The target is a nucleoside phosphorylase domain-containing protein from Rikenellaceae.

Target sequence: MNPTLAILTATELEQRPLRASLDHLSSRFSLVWHVGGMGAGATAESVMRLVHNHRPAWLVQAGIAGTLSEEVEVTESVLVASDYQADLGAWRPETERFEPFTVAESAVVRCPYTSPLETSFRTVAARSVNCACSPLIPHGAAMVETMEGAAFFRACQNAGVPFLQLRTISNRVGEPRDQWRIPEALDQLSQDLYRLVTMLSDYPL

Starting minibinder: MKEYSEEEIIQMLKNVIEYYKEKFSETEEKIRNADGKMKRSLKKHLQFLKAQFDWGLFLIALEYQRLIQRLQ

All structures here are computed, and each outcome comes from comparing predicted interfaces, not from measurement.

## Trial 1: position 45

Problem: The binder's His45 lies against the target's Trp91 and Pro93 and hydrogen-bonds to the Trp91 backbone. What does methionine in place of His45 do?

Solution: It is predicted to improve binding, and this design becomes the current lead. Methionine gives up the hydrogen bond but touches both rings, which may suit a flexible, nonpolar chain. The binder's Ser41 and Lys44 also gain polar contacts with the target's Glu96.

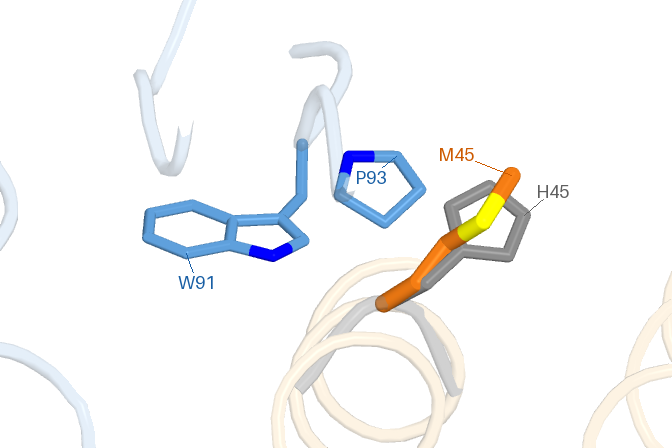
Methionine in place of His45 by Trp91 and Pro93, with the old side chain gray, the new orange and target residues blue. Each close-up shows one of several predicted models, with close polar atoms joined by dashes; some don't hold up in repeat predictions, and the text doesn't count them.

## Trial 2: position 48

Problem: The binder's Phe48 nestles among the target's Asp87, Trp91, Phe98, Cys131, Cys133 and Ile137. How does tyrosine in place of Phe48 fare?

Solution: It comes out behind in the prediction. Tyrosine keeps those neighbors and hydrogen-bonds to the Cys133 backbone, but both links to Glu96 disappear. Burying a hydroxyl here may cost more than it returns.

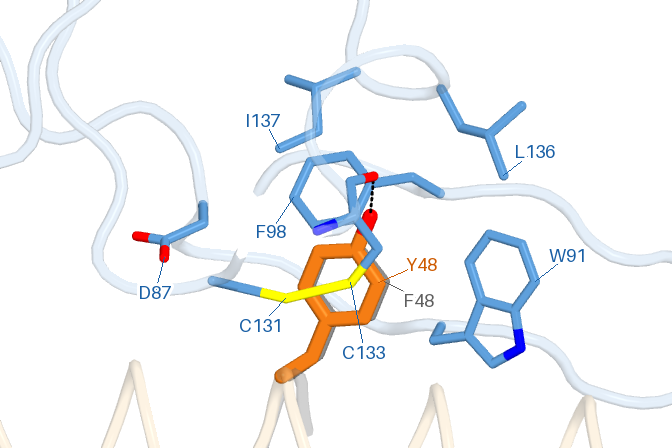
Tyrosine in place of Phe48, near Trp91, Phe98 and Cys133.

## Trial 3: position 66

Problem: The binder's Arg66 touches and hydrogen-bonds to the target's Asn158, near the like-charged Arg154. What follows from serine in place of Arg66?

Solution: Predicted binding is essentially unchanged, so the lead stays. Serine also bonds to Asn158, and the long, charged chain seems dispensable.

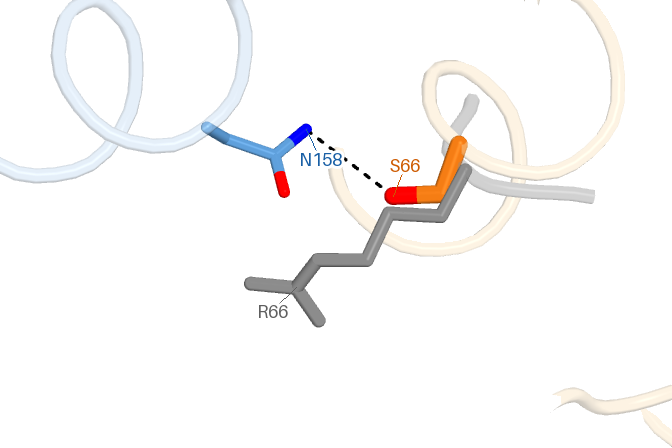
Serine in place of Arg66, beside Asn158.

## Trial 4: positions 47 and 59

Problem: The binder's Gln47 grazes the target's Cys131, Ala132 and Cys133, while its Leu59 brushes the target's Arg154. What about lysine in place of Gln47 with valine in place of Leu59?

Solution: The pair is a predicted loss. Lysine rests against Cys133, and valine just reaches the target's Glu105. These contacts explain little, and neither mutation can be singled out.

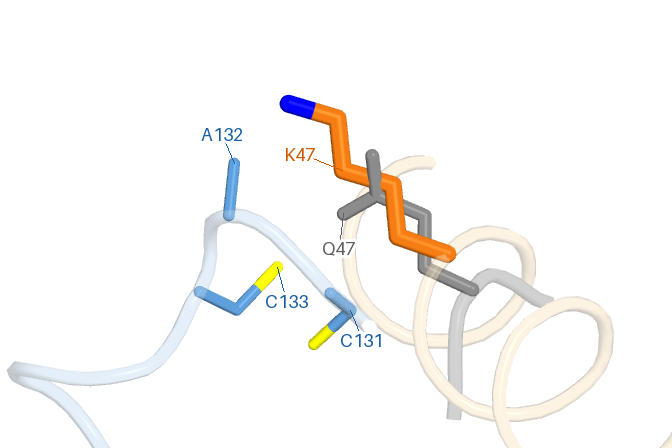
Lysine in place of Gln47, near Cys131, Ala132 and Cys133.

## Trial 5: positions 65 and 66

Problem: The binder's Gln65 touches the target's Met48, and both it and Arg66 hydrogen-bond to the target's Asn158. What happens with tryptophan in place of Gln65 and lysine in place of Arg66?

Solution: The prediction is about level, and neither is kept. Tryptophan spreads over the target's Val47, Met48, Val51, Ala155 and Ala159, while lysine touches Asn158. The added nonpolar contact may merely offset the lost hydrogen bonds.

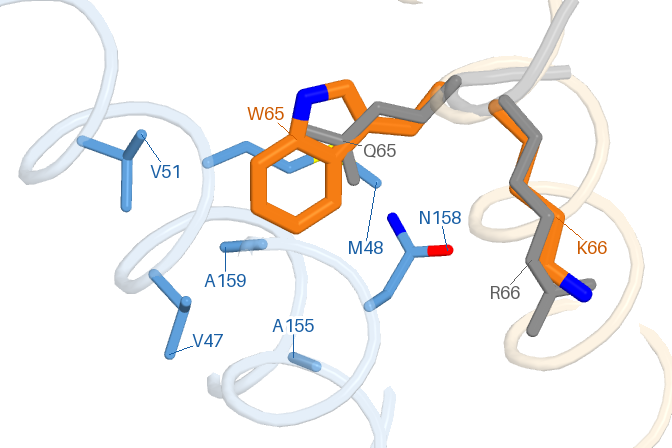
Tryptophan in place of Gln65 and lysine in place of Arg66, near the target's Met48 and Asn158.

## Trial 6: position 41

Problem: The binder's Ser41 hydrogen-bonds to the target's Trp91, Glu96 and Pro93 backbone. What is the effect of alanine in place of Ser41?

Solution: The predicted loss is large. Alanine still touches Pro93 and bonds to Trp91 through its backbone, but the side-chain hydrogen bonds vanish. The serine hydroxyl probably anchors this end of the helix.

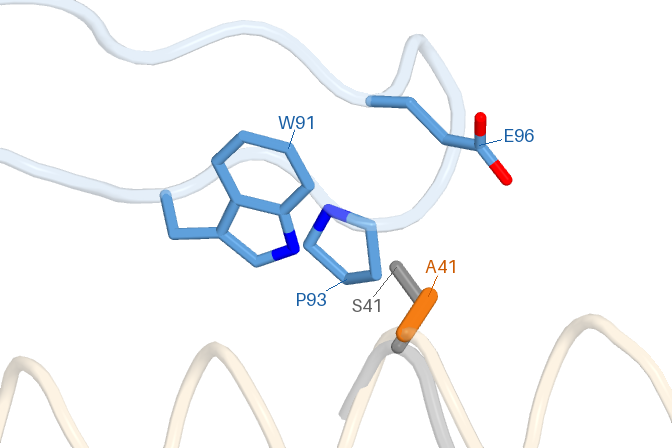
Alanine in place of Ser41, beside Trp91, Pro93 and Glu96.

## Trial 7: position 48

Problem: The binder's Phe48 occupies the pocket lined by the target's Trp91, Phe98, Cys131 and Ile137. How does leucine in place of Phe48 compare?

Solution: Leucine is predicted to impair binding. It keeps Asp87, Trp91, Phe98 and Cys133 but misses Cys131 and Ile137, suggesting that it underfills the pocket.

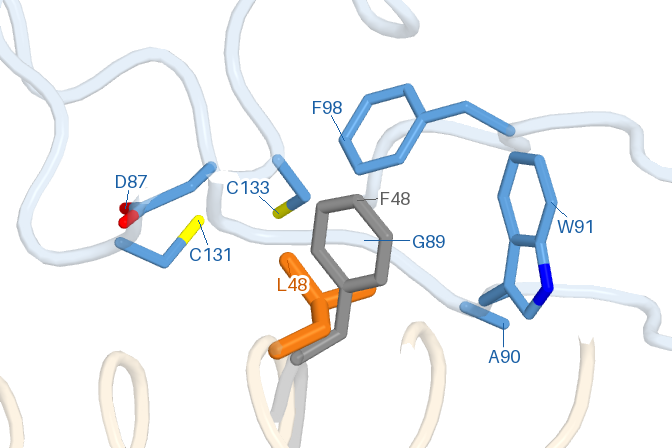
Leucine in place of Phe48, near Trp91, Phe98 and Cys133.

## Trial 8: position 48

Problem: The same binder ring also meets the target's Asp87 and Cys133. What about isoleucine in place of Phe48?

Solution: This design falls behind the current lead in the prediction. Isoleucine reaches only Trp91, Phe98 and Cys133. Taken together, the variants suggest a pocket suited to a flat ring without a polar tip.

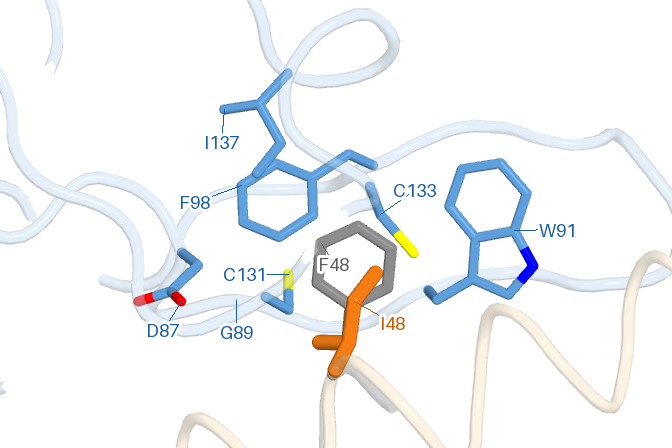
Isoleucine in place of Phe48, near Trp91, Phe98 and Cys133.

## Trial 9: position 45

Problem: The binder's Met45 spans the target's Trp91 and Pro93. What does tryptophan in place of Met45 bring?

Solution: It brings a predicted loss. Tryptophan trades Pro93 for the target's Ala90, and the binder's links to Glu96 go. A bulky, rigid ring may fit this spot poorly.

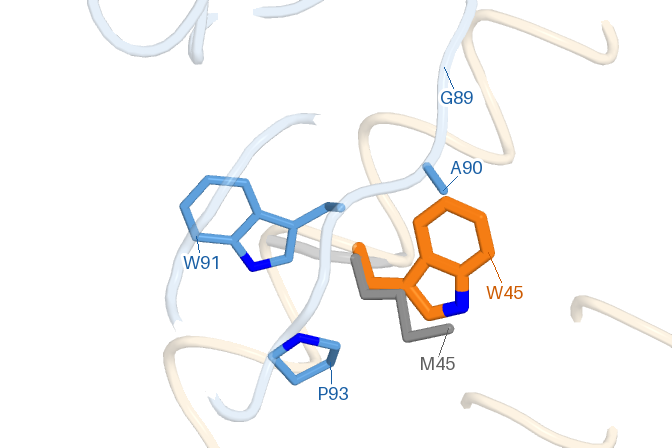
Tryptophan in place of Met45, near Ala90, Trp91 and Pro93.

## Trial 10: position 51

Problem: The binder's Ala51 touches only the target's Asp87. How does valine in place of Ala51 fare?

Solution: Valine is a predicted gain and joins the current lead. It adds the target's Asn130 and Cys131, probably filling spare room, and the binder's Gln47 now bonds to the Ala132 backbone. Hydrogen bonds from the binder's Ser41 to Glu96 and Asp54 to Asn130 are lost, so neither looks essential.

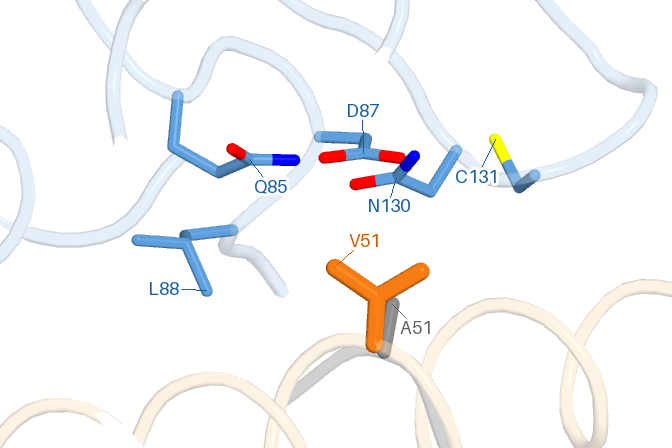
Valine in place of Ala51, near Asp87, Asn130 and Cys131.

## Trial 11: positions 44 and 58

Problem: The binder's Lys44 contacts the target's Trp91, Cys133 and Leu136, and its Phe58 contacts the target's Ala40, Ala44, Ala151 and Arg154. What comes of valine in place of Lys44 with isoleucine in place of Phe58?

Solution: The pair comes out ahead in the prediction, and both are carried forward. Valine touches only Trp91, while isoleucine sits on the target's Ala40, Gly41 and Ala44. Smaller side chains may let the helix settle, since the binder's Gln47, Leu59 and Ala61 gain contacts. The credit cannot be divided between the mutations.

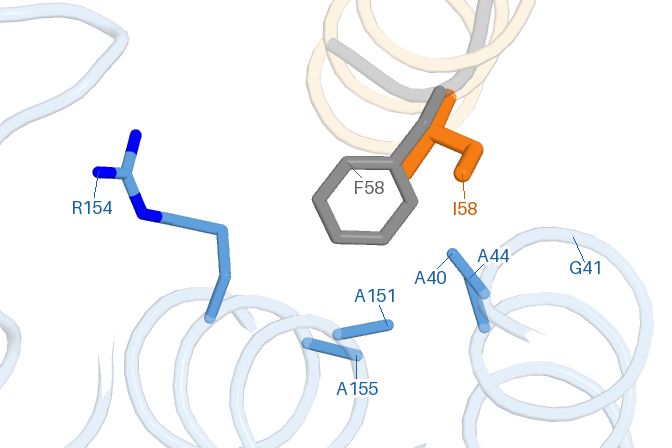
Isoleucine in place of Phe58, near the target's Ala40, Gly41 and Ala44.

## Trial 12: position 61

Problem: The binder's Ala61 rests against the target's Met48. What does lysine in place of Ala61 do?

Solution: It makes no real difference to predicted binding and is not adopted. Lysine touches the same methionine, its charge apparently finding no steady partner.

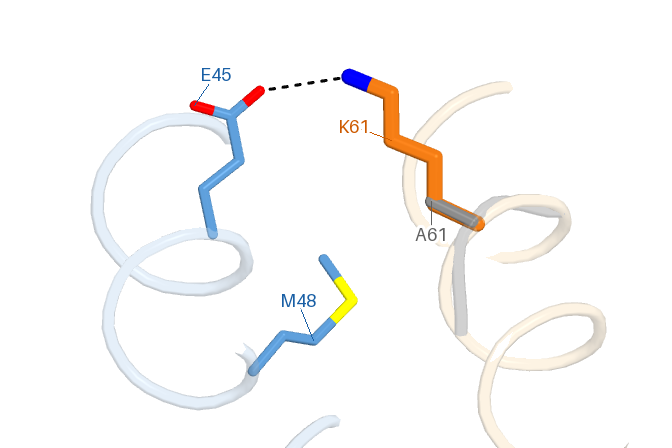
Lysine in place of Ala61, near the target's Glu45 and Met48.

## Trial 13: position 58

Problem: The binder's Ile58 covers the target's Ala40, Gly41 and Ala44. How does glutamine in place of Ile58 compare?

Solution: The mutation is predicted to impair binding. Glutamine exchanges Gly41 for Ala151, and the binder's Trp55, Leu59 and Ala61 each lose a contact. An amide with no hydrogen-bond partner probably suits this nonpolar patch poorly.

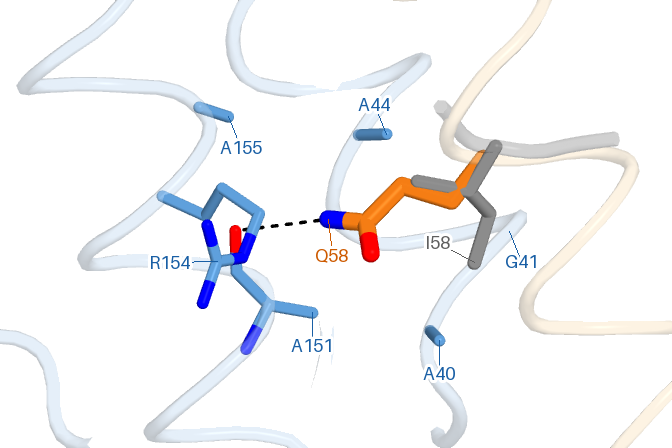
Glutamine in place of Ile58, near the target's Ala40, Ala44 and Ala151.

## Trial 14: position 66

Problem: In the current lead, Arg66 simply leans on the target's Asn158. What does serine in place of Arg66 do now?

Solution: The prediction again holds steady, and arginine stays. Serine hydrogen-bonds to Asn158, apparently an even trade.

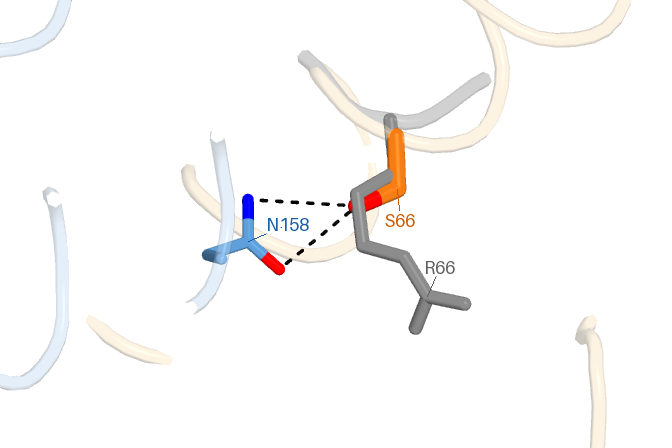
Serine in place of Arg66, beside Asn158.

## Trial 15: positions 38 and 41

Problem: The binder's Met38 touches the target's Pro93 and Glu94, and its Ser41 bonds to Trp91 and the Pro93 backbone. What about leucine in place of Met38 with proline in place of Ser41?

Solution: The design comes out far behind in the prediction. Leucine makes no lasting contact, and proline only skims Trp91. Proline lacks the hydroxyl and can distort a helix, which fits the alanine result, though leucine may share the blame.

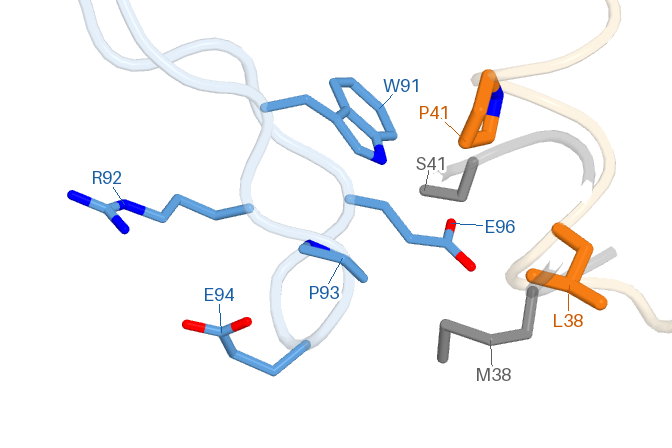
Leucine in place of Met38 and proline in place of Ser41, near Trp91, Pro93 and Glu94.

## Trial 16: positions 45 and 61

Problem: The binder's Met45 touches the target's Trp91 and Pro93, and its Ala61 touches the target's Met48. What happens with leucine in place of Met45 and glycine in place of Ala61?

Solution: Predicted binding stays about the same, as does the lead. Leucine preserves both ring contacts, likely standing in for methionine, while glycine hardly reaches Met48.

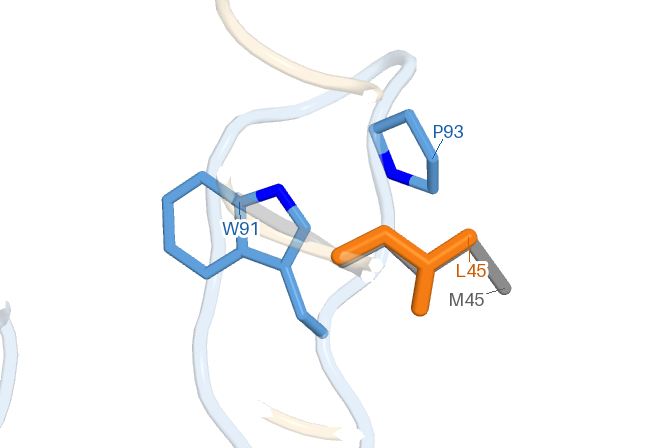
Leucine in place of Met45, beside Trp91 and Pro93.

## What the target wants

The best design comes from trial 11 and carries Val44, Met45, Val51 and Ile58. It is far ahead of the start in the prediction, with a confidently modelled interface.

Final sequence: MKEYSEEEIIQMLKNVIEYYKEKFSETEEKIRNADGKMKRSLKVMLQFLKVQFDWGLILIALEYQRLIQRLQ

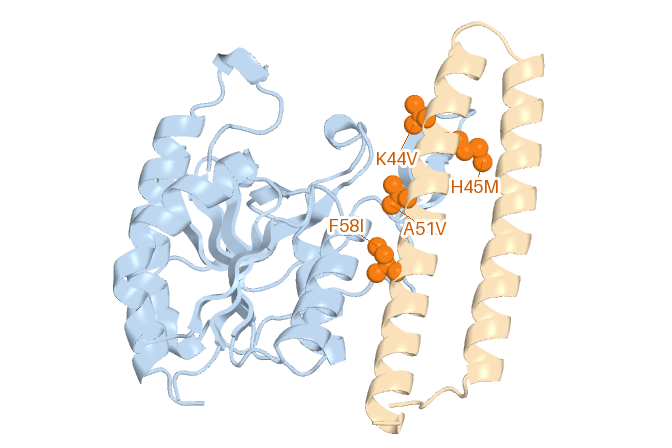
The final complex, target pale blue and binder pale orange, with side chains changed from the start as orange spheres.

The predictions favor a binder whose second helix presents serine at 41 to bond with the target's Trp91 and Pro93, a medium-sized nonpolar chain at 45 against those same rings, and phenylalanine at 48 in the pocket by the target's Phe98. They also favor valine at 51, and valine at 44 together with isoleucine at 58. The binder's Gln52, Trp55 and Leu62 hold further contacts but are untested, while its positions 61, 65 and 66 appear tolerant.

The predictions argue against removing the binder's hydroxyl at 41, putting a bulky ring at 45, shrinking or hydroxylating the ring at 48, or placing a polar amide at 58.